The starting design is an antibody Fv that has no reliably predicted way of sitting on its target, the Holliday junction branch migration subunit RuvA from Salinibacter ruber. All structures and binding effects described here are computed, and none is measured.

Target sequence: MIDYVSGTLVDKTTDSALVDVNGLGYRVHVPTSTYKRLPDTDEEVTLHTYHYLREDDESLYGFATKAERTVFETMTGVSRVGPKLALSALSAMTPTELRDHVMEGDKSRLTQISGVGTKTADRLIVELRDRLADLDVLEDTSPLSGGSDARAEARADALEALTELGLSKADAERSIRQVLRDNAGIQSADELVRRALKADQE

Starting design: VH: QVQLQESGPGLVRPSQTLSLTCTVSGYSISSGYYWSWVRQPPGRGLEWIGYIYYSGSTTYNPSLKSRVTMLRDTSKNQFSLRLSSVTAADTAVYYCARDSYSYGSGSYYNPFDYWGQGSLVTVSS VL: DIQMTQSPSSLSASVGDRVTITCRASQSISSYLNWYQQKPGKAPKLLIYAASSLQSGVPSRFSGSGSGTDFTFTISSLQPEDIATYYCQQSYDTPLTFGQGTKVEIK

Predicted complex (target, then binder):
């Protein structure tokens, strides 16, 4: 199983990336959300991957975040949900948005996904509700390039601190995400907590 | 082998309720799929009436929704159609059908892969 | 409601001819289009699903193409047993809807 690919981005289209790994070219199918985060060609990139097999069809899917890969894997692991539907969902909304719409039964929002009509939206709500409930959606939103474990640790520590201070997990995640969206360079848990508490009050 | 068969009265009087039953063999109706009713007036095209999902939830054609009820009896592996307040316009061959999950191009699609033989219901005084 | 319009309403052709039927949706249905054959007195039979995928056991002279709003069904070499009415049907959104049908006859 190929868990990730890391190498030079040789080519990109709106739905694929060609990554050169020491002379091996991996064509990786990506959702639009991952395409938008790809660096320029000739730059280094790392994608979280899922190796999909069906009837001698072998395809490699790639994602900017582990949450996106988890959504894809969860969706395609459900009977009657294929990779095309899973990519369409990730191209239209974030993992958090998808989880929330499925949990709330928001059919009108799900039908905004390309290729998803009323019947498919109803199926997504019925089949995915319990499987997406535990999704961890706190992720780095910076461009796809070599990242620092220090930022991941700071975010995890900030999340724990905010929940200990009384915020719900969802509110803490939202506040941290907003702070990092506005200030991507923060690597201190204390600074994340301080700014997240101020943002939550507003 | 999956088989569907319609049963019920072939003649119904105006203003009464049309009742049909589809008996399914070779697959449990509570284990998967959508189970549909489709009708065809003599010499005319096909009209979808509604389906019942394997979970028990129903969806009806809005043009008929006020008059349609679909139910299932999982112990007999049957699903049924009731159409109230019928008129001559409801005269048709009634089919039950299974909405399959057919894989293609990275997605699942829902064709009607198995059909009953059809039951003519005439609404007449 | 998504309206499905078939063309032509009927046609006559000789054995061996190529037959083409079109189906237009009133809005995009992606590839959620199915084709059925109905012989007189019989239930419809699925031929093609997902616009272009041939159902198991269906002869290869039948084919389909298209996506979005415009779809085509083709019989590459008409056979006597292909006398029937052909229907397109969308499975994208409820109510599920059919085209009005195309009656195919042999000259």
């Amino acid at each position: 199983m190929i868990d990730y690919v890391s190498g030079t981005l040789v080519d990109k289209t709106t739905d694929s990336a060609l990554v050169d790994v020491n002379g091996l070219g991996y064509r990786v199918h990506v959702p639009t959300s991952t395409y938008k985060r790809l660096p320029d060609t000739d730059e280094e990139v790392t994608l979280h991957t899922y190796h999909y097999l069906r009837e001698d069809d072998e395809s490699l899917y790639g994602f900017a975040t582990k949450a996106e890969r988890t959504v894809f894997e969860t969706m395609t692991g459900v009977s009657r949900v294929g990779p095309k539907l899973a990519l369409s969902a990730l191209s239209a909304m974030t993992p958090t948005e998808l989880r929330d719409h499925v949990m709330e039964g928001d059919k009108s929002r799900l039908t905004q996904i390309s290729g998803v009509g009323t019947k498919t939206a109803d199926r997504l709500i019925v089949e995915l509700r319990d499987r997406l409930a535990d999704l961890d959606v706190l992720e780095d939103t910076s461009p796809l390039s070599g990242g620092s474990d220090a930022r991941a640790e700071a975010r995890a520590d900030a999340l724990e601190a905010l929940t200990e201070l009384g915020l719900s997990k969802a509110d803490a995640e939202r506040s941290i995400r907003q702070v990092l969206r506005d200030n991507a360079g923060i690597q201190s848990a204390d600074e994340l907590v301080r700014r997240a508490l101020k943002a939550d009050q507003e | 082998q999956v088989q569907l068969q319609e049963s019920g009265p072939g003649l119904v009087r105006p203003s009464q309720t049309l009742s049909l039953t589809c008996t399914v063999s070779g697959y449990s109706i509570s284990s998967g799929y959508y189970w549909s009713w489709v009708r065809q007036p003599p010499g005319r095209g096909l009209e979808w009436i509604g389906y019942i999902y394997y979970s028990g939830s129903t969806t009806y054609n809005p043009s008929l929704k006020s008059r349609v009820t679909m139910l299932r009896d999982t112990s007999k592996n049957q699903f049924s159609l009731r159409l109230s307040s019928v008129t001559a316009a409801d005269t048709a061959v009634y089919y039950c059908a299974r909405d399959s999950y057919s894989y293609g191009s990275g997605s699942y699609y829902n064709p009607f892969d198995y059909w009953g033989q059809g039951s003519l219901v005439t609404v007449s005084s | 409601d998504i309206q499905m319009t078939q063309s032509p309403s009927s046609l006559s052709a000789s054995v061996g001819d190529r037959v083409t039927i079109t189906c237009r949706a009133s809005q995009s249905i992606s590839s959620y289009l199915n084709w059925y054959q109905q012989k007189p007195g019989k239930a419809p039979k699925l031929l093609i699903y997902a616009a272009s995928s041939l159902q198991s056991g269906v002869p290869s002279r039948f084919s389909g193409s298209g996506s979005g709003t415009d779809f085509t069904f083709t019989i590459s070499s008409l056979q006597p047993e292909d006398i029937a009415t052909y229907y397109c049907q969308q499975s994208y959104d409820t109510p599920l809807t059919f085209g009005q049908g195309t009656k195919v006859e042999i000259k």

Numbering runs sequentially along each chain, without an antibody numbering scheme. Binder residues are marked heavy-chain or light-chain, and all others belong to RuvA. Each step modifies the parent sequence, meaning the best design so far.

## Step 1: Three tyrosines

What happens when heavy-chain Y34Q, Y51D and Y103A replace a tyrosine in each heavy-chain CDR, none with a dependable contact?

The variant fares just as poorly in silico. Its placement remains uncertain, leaving no contacts to interpret, and the starting design stays the parent sequence.

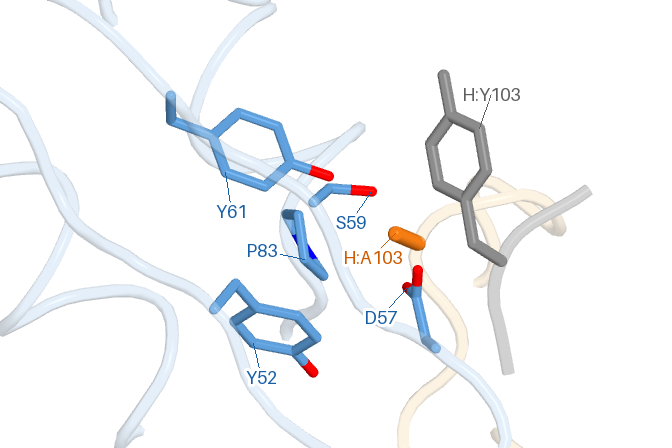
Heavy-chain Y103A, with the old binder overlaid on the new pose, shows the old side chain in gray, the new in orange and target Y52, D57 and P83 in blue. Dashes in these pictures mark polar contacts in a single prediction; the text goes by what most predictions agree on, which may be fewer bonds.

## Step 2: The middle of CDR-H3

Heavy-chain Y103F removes a hydroxyl and heavy-chain S105D adds a charge, again at positions without established partners. Does this change anything?

The prediction is as weak as before, with no settled binding mode. Neither substitution is kept.

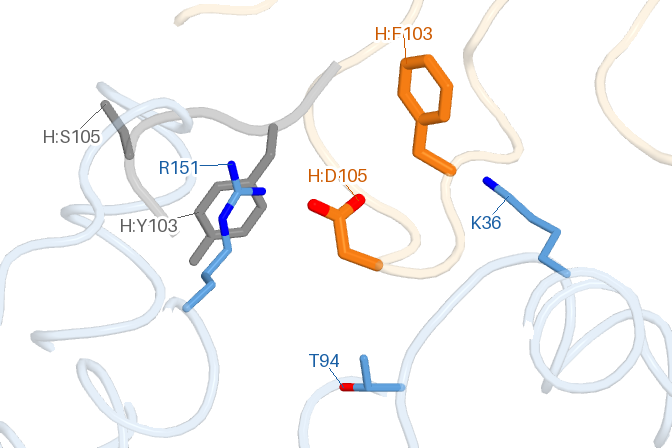
Heavy-chain Y103F and S105D appear with target K36, T94 and R151, the old binder overlaid on the new pose.

## Step 3: A ring and two acids

How does the design respond to heavy-chain S102Y, S107D and N110E, at CDR-H3 positions with no defined contacts?

The modelled interface improves greatly, and this variant becomes the parent sequence. Heavy-chain D107 rests against K84 and hydrogen-bonds to the L85 backbone. Heavy-chain E110 lies along K119 and forms salt bridges with K119 and R123, while heavy-chain Y102 finds no lasting partner. The acids plausibly complement these basic helices, although no single substitution can be given the credit.

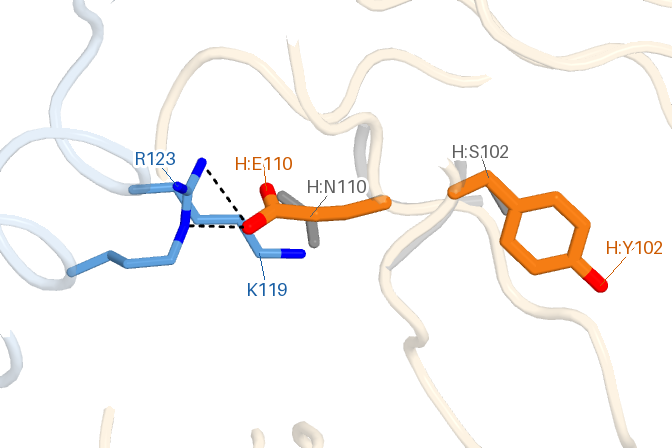
Heavy-chain N110E and S102Y are shown with target K119 and R123.

## Step 4: Acids on both chains

Heavy-chain G32 and G104 have no persistent contacts, and light-chain S91 grazes K119. What follows from heavy-chain G32D and G104T with light-chain S91D?

The variant underperforms in silico and is dropped. Heavy-chain D32 forms a salt bridge with R80 and light-chain D91 with K119, while heavy-chain T104 stays free. The binder shifts, gaining hydrogen bonds to K119 and R123, but heavy-chain Y103 loses R54 and D57. That loss may outweigh the gains.

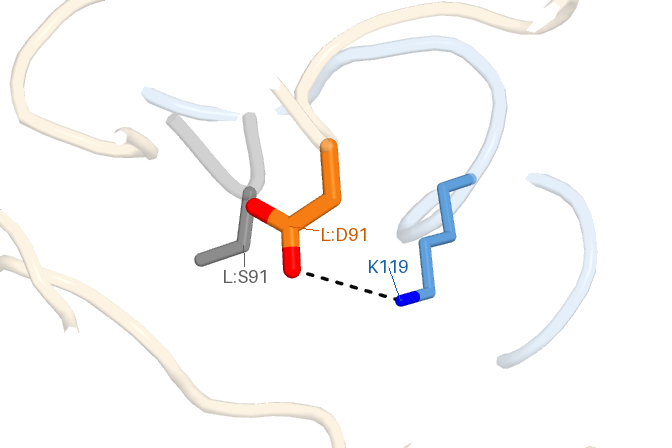
Light-chain S91D is shown with target K119.

## Step 5: A larger ring

Heavy-chain Y101 lies against R80 and R123. What does heavy-chain Y101W do alone?

It outperforms the parent sequence in silico and is carried forward. The tryptophan packs against R80 only. Its broader ring may suit arginine's flat, charged group well enough to offset losing R123.

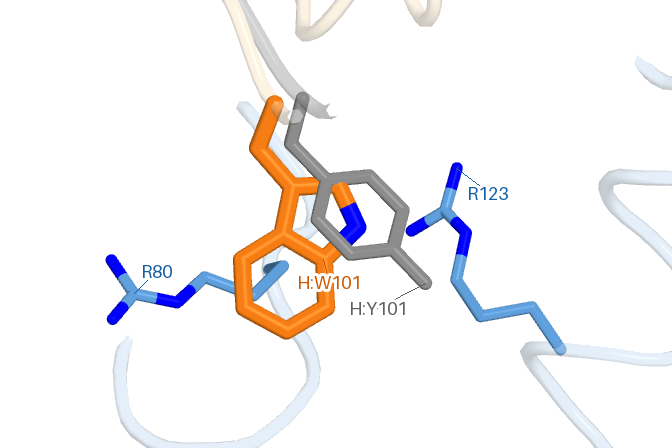
Heavy-chain Y101W is shown with target R80 and R123.

## Step 6: Arginine in CDR-H2

Heavy-chain S57 brushes V126, heavy-chain W101 leans on R80, and heavy-chain G104 has no regular partner. How do heavy-chain S57R, W101Y and G104T fare together?

The modelled interface probably deteriorates, so the parent sequence stands. Heavy-chain R57 forms a salt bridge with D122, the tyrosine keeps R80, and the threonine adds no stable contact. Giving up the tryptophan may cost more than the bridge returns.

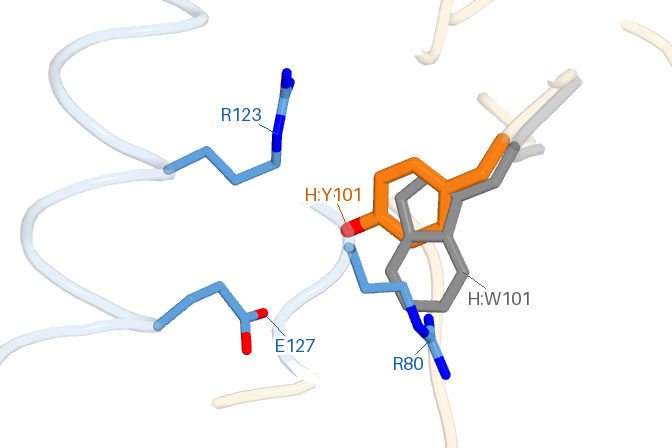
Heavy-chain W101Y is shown with target R80, R123 and E127.

## Step 7: Neighbours in CDR-H3

What is the effect of heavy-chain S100D and W101Y, given that the serine has no lasting contact and the tryptophan rests on R80?

The variant underperforms badly in silico and is discarded. It no longer has a dependable placement, so contacts cannot explain the result. Since tyrosine was compatible with a defined pose earlier, the aspartate appears poorly tolerated in this version of the loop.

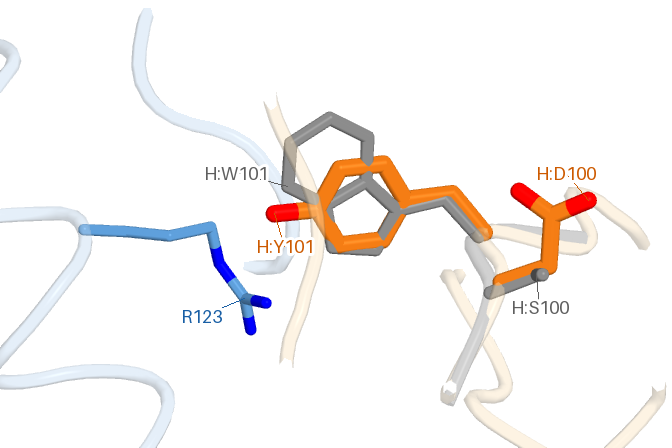
Heavy-chain W101Y and S100D appear with target R123, the old binder overlaid on the new pose.

## Step 8: Tyrosine with threonine

Heavy-chain W101Y changes the ring against R80, and heavy-chain G104T replaces an unengaged glycine. How does this pair compare with the parent sequence?

The modelled interface deteriorates slightly, and the pair is set aside. The tyrosine still meets R80, while the threonine finds no steady partner. A small loss is consistent with undoing step 5, though the threonine's share is unknown.

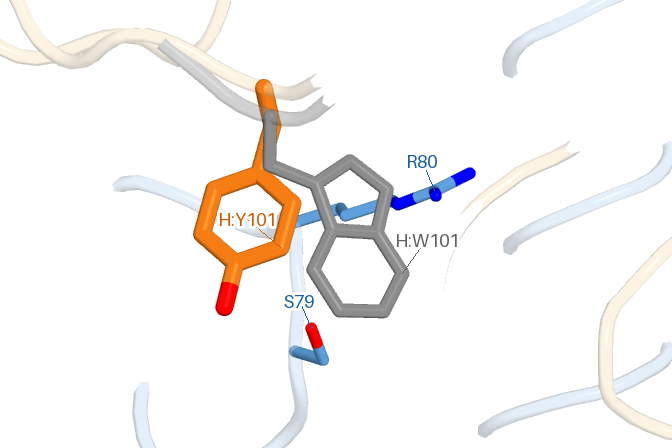
Heavy-chain W101Y is shown with target S79 and R80.

## Step 9: Aspartate, tyrosine and valine

Of heavy-chain S100, W101 and G104, only the tryptophan consistently touches the target, at R80. What comes of heavy-chain S100D, W101Y and G104V?

This combination outperforms in silico and becomes the parent sequence. The tyrosine retains R80, and neither the aspartate nor the valine makes a lasting contact. Nearby, heavy-chain D99 switches its salt bridge from K119 to R80, and heavy-chain E110 trades packing against K119 for packing and a salt bridge with R80.

Only the valine separates this variant from step 7, so it makes the difference in this background. It may restrict a flexible loop in a way that turns the acids toward R80.

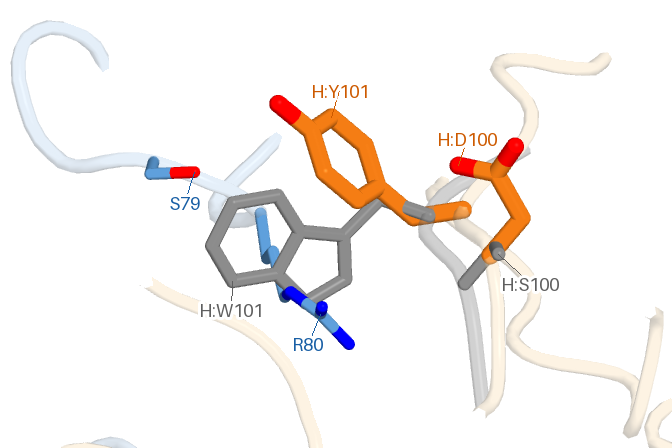
Heavy-chain W101Y and S100D are shown with target S79 and R80.

## Step 10: Smaller polar side chains

Heavy-chain Y101 sits against R80, while light-chain Y32 skims G115. What happens with heavy-chain Y101Q and light-chain Y32S?

The modelled interface deteriorates, so both tyrosines stay. The glutamine packs against R80 and hydrogen-bonds to it, and the serine has no persistent contact. Heavy-chain Y33 gains packing with R80, and light-chain T94 with K119. A ring may suit R80 better than an amide does, but either substitution could be responsible.

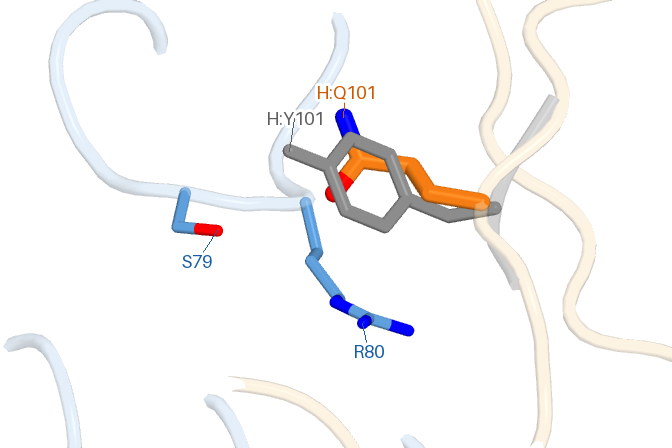
Heavy-chain Y101Q is shown with target S79 and R80.

## Step 11: Two aspartates and a threonine

Heavy-chain G32 and V104 lack stable contacts, and light-chain S91 just reaches K119. How does this parent sequence take heavy-chain G32D and V104T with light-chain S91D?

The variant underperforms in silico by a wide margin and is rejected. Heavy-chain D32 forms salt bridges with R80 and R123, light-chain D91 pairs with K119, and the threonine remains unengaged. The binder moves, bringing heavy-chain D100 to R80 in place of heavy-chain D99. Heavy-chain Y34 loses its hydrogen bond to R123, and heavy-chain Y103 leaves R54. As in step 4, new charge pairs seem to displace a more favorable arrangement.

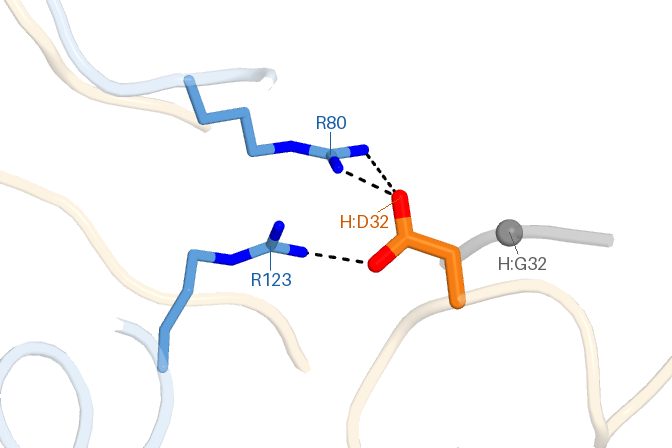
Heavy-chain G32D is shown with target R80 and R123.

## Step 12: CDR-H1 and CDR-H3

What if heavy-chain G32D and V104T, at those same unengaged positions, come with heavy-chain S105G, whose serine grazes K84?

A slight deterioration of the modelled interface leaves the parent sequence in place. The aspartate pairs with R80, the threonine stays free, and the new glycine still brushes K84. Heavy-chain Y34 again loses its hydrogen bond to R123, which may explain the small cost.

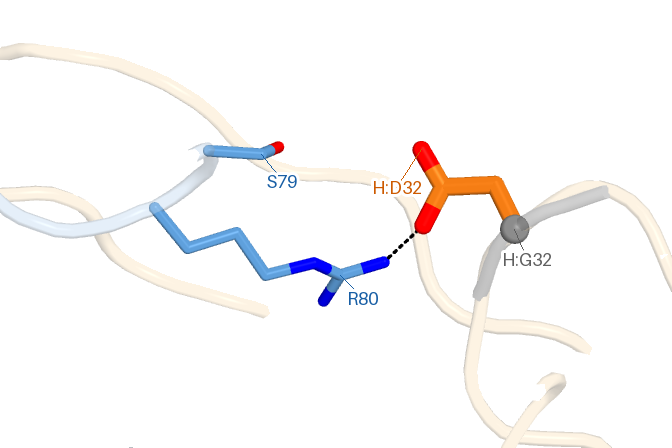
Heavy-chain G32D is shown with target S79 and R80.

## Step 13: One aspartate

What does heavy-chain G32D do by itself, replacing a glycine with no regular partner?

The variant performs about the same in silico and is not adopted. It forms a salt bridge with R80, and light-chain T94 gains packing against K119. With heavy-chain D99 and E110 already paired to R80, another acid may add little. The slight loss in step 12 therefore probably involves the other substitutions made there.

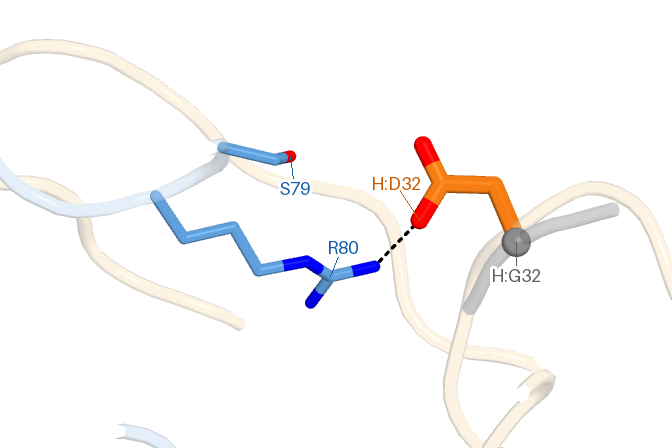
Heavy-chain G32D appears with target S79 and R80.

## Step 14: Two aspartates and a proline

Heavy-chain G32D and V104P alter residues without lasting contacts, and light-chain S91D alters one that lightly touches K119. How does this trio fare?

The modelled interface deteriorates sharply, and nothing is kept. Heavy-chain D32 bridges to R80 and R123, light-chain D91 bridges to K119, and the proline skims G115. As the binder shifts, heavy-chain D100 gains R80 and K119. However, heavy-chain Y34 loses its hydrogen bond to R123, heavy-chain Y51 its packing with K119, and heavy-chain D99 its bridge to R80. Every variant carrying light-chain D91 shifts and underperforms, making it the likeliest cause, although it is never tested alone.

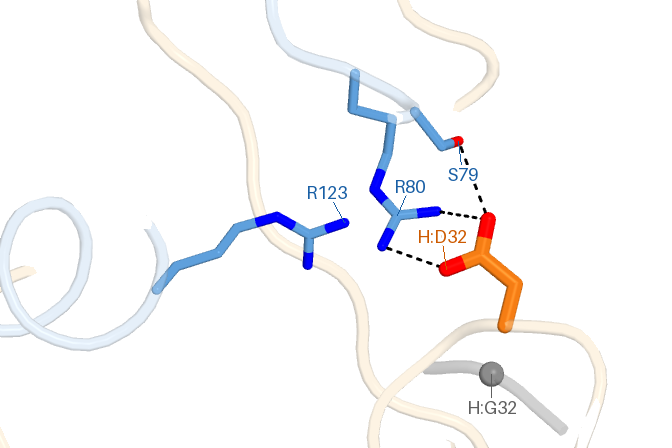
Heavy-chain G32D is shown with target S79, R80 and R123.

## What the predictions favor

The best design comes from step 9 and far outperforms the start in silico, with a confidently modelled interface. It carries heavy-chain S100D, S102Y, G104V, S107D and N110E.

Final design: VH: QVQLQESGPGLVRPSQTLSLTCTVSGYSISSGYYWSWVRQPPGRGLEWIGYIYYSGSTTYNPSLKSRVTMLRDTSKNQFSLRLSSVTAADTAVYYCARDDYYYVSGDYYEPFDYWGQGSLVTVSS VL: DIQMTQSPSSLSASVGDRVTITCRASQSISSYLNWYQQKPGKAPKLLIYAASSLQSGVPSRFSGSGSGTDFTFTISSLQPEDIATYYCQQSYDTPLTFGQGTKVEIK

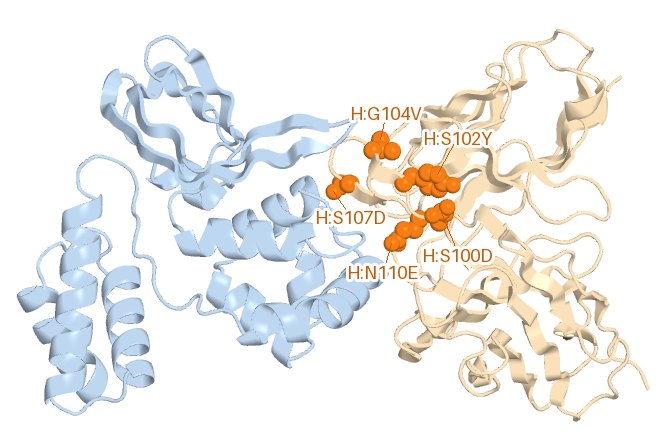
The whole final complex shows the target in pale blue and the binder in pale orange, with side chains that differ from the start as orange spheres.

The predictions favor CDR-H3 acids facing RuvA's basic residues: heavy-chain D99 at R80, heavy-chain D107 at K84, and heavy-chain E110 among R80, K119 and R123.

Aromatic side chains surround these charges. Heavy-chain Y34 and Y51 pack against K119, and heavy-chain Y53 and Y54 hydrogen-bond to E127. Heavy-chain Y103 and Y108 together cover R54, D57 and the stretch from R80 to P83. Heavy-chain position 101 suits a ring against R80, with tryptophan preferred over tyrosine in the one direct comparison. Light-chain Y92, D93 and T94 hold the target segment from G115 to K119, largely through hydrogen bonds involving the backbone.

Residues without direct contacts matter too: alongside heavy-chain D100, the predictions strongly favor valine over glycine at heavy-chain position 104. They disfavor combinations containing light-chain D91, as well as the joint replacement of heavy-chain Y101 and light-chain Y32 with smaller polar residues. Once the basic patch has partners, extra salt bridges bring no predicted gain, and those that come with a shifted pose are best avoided.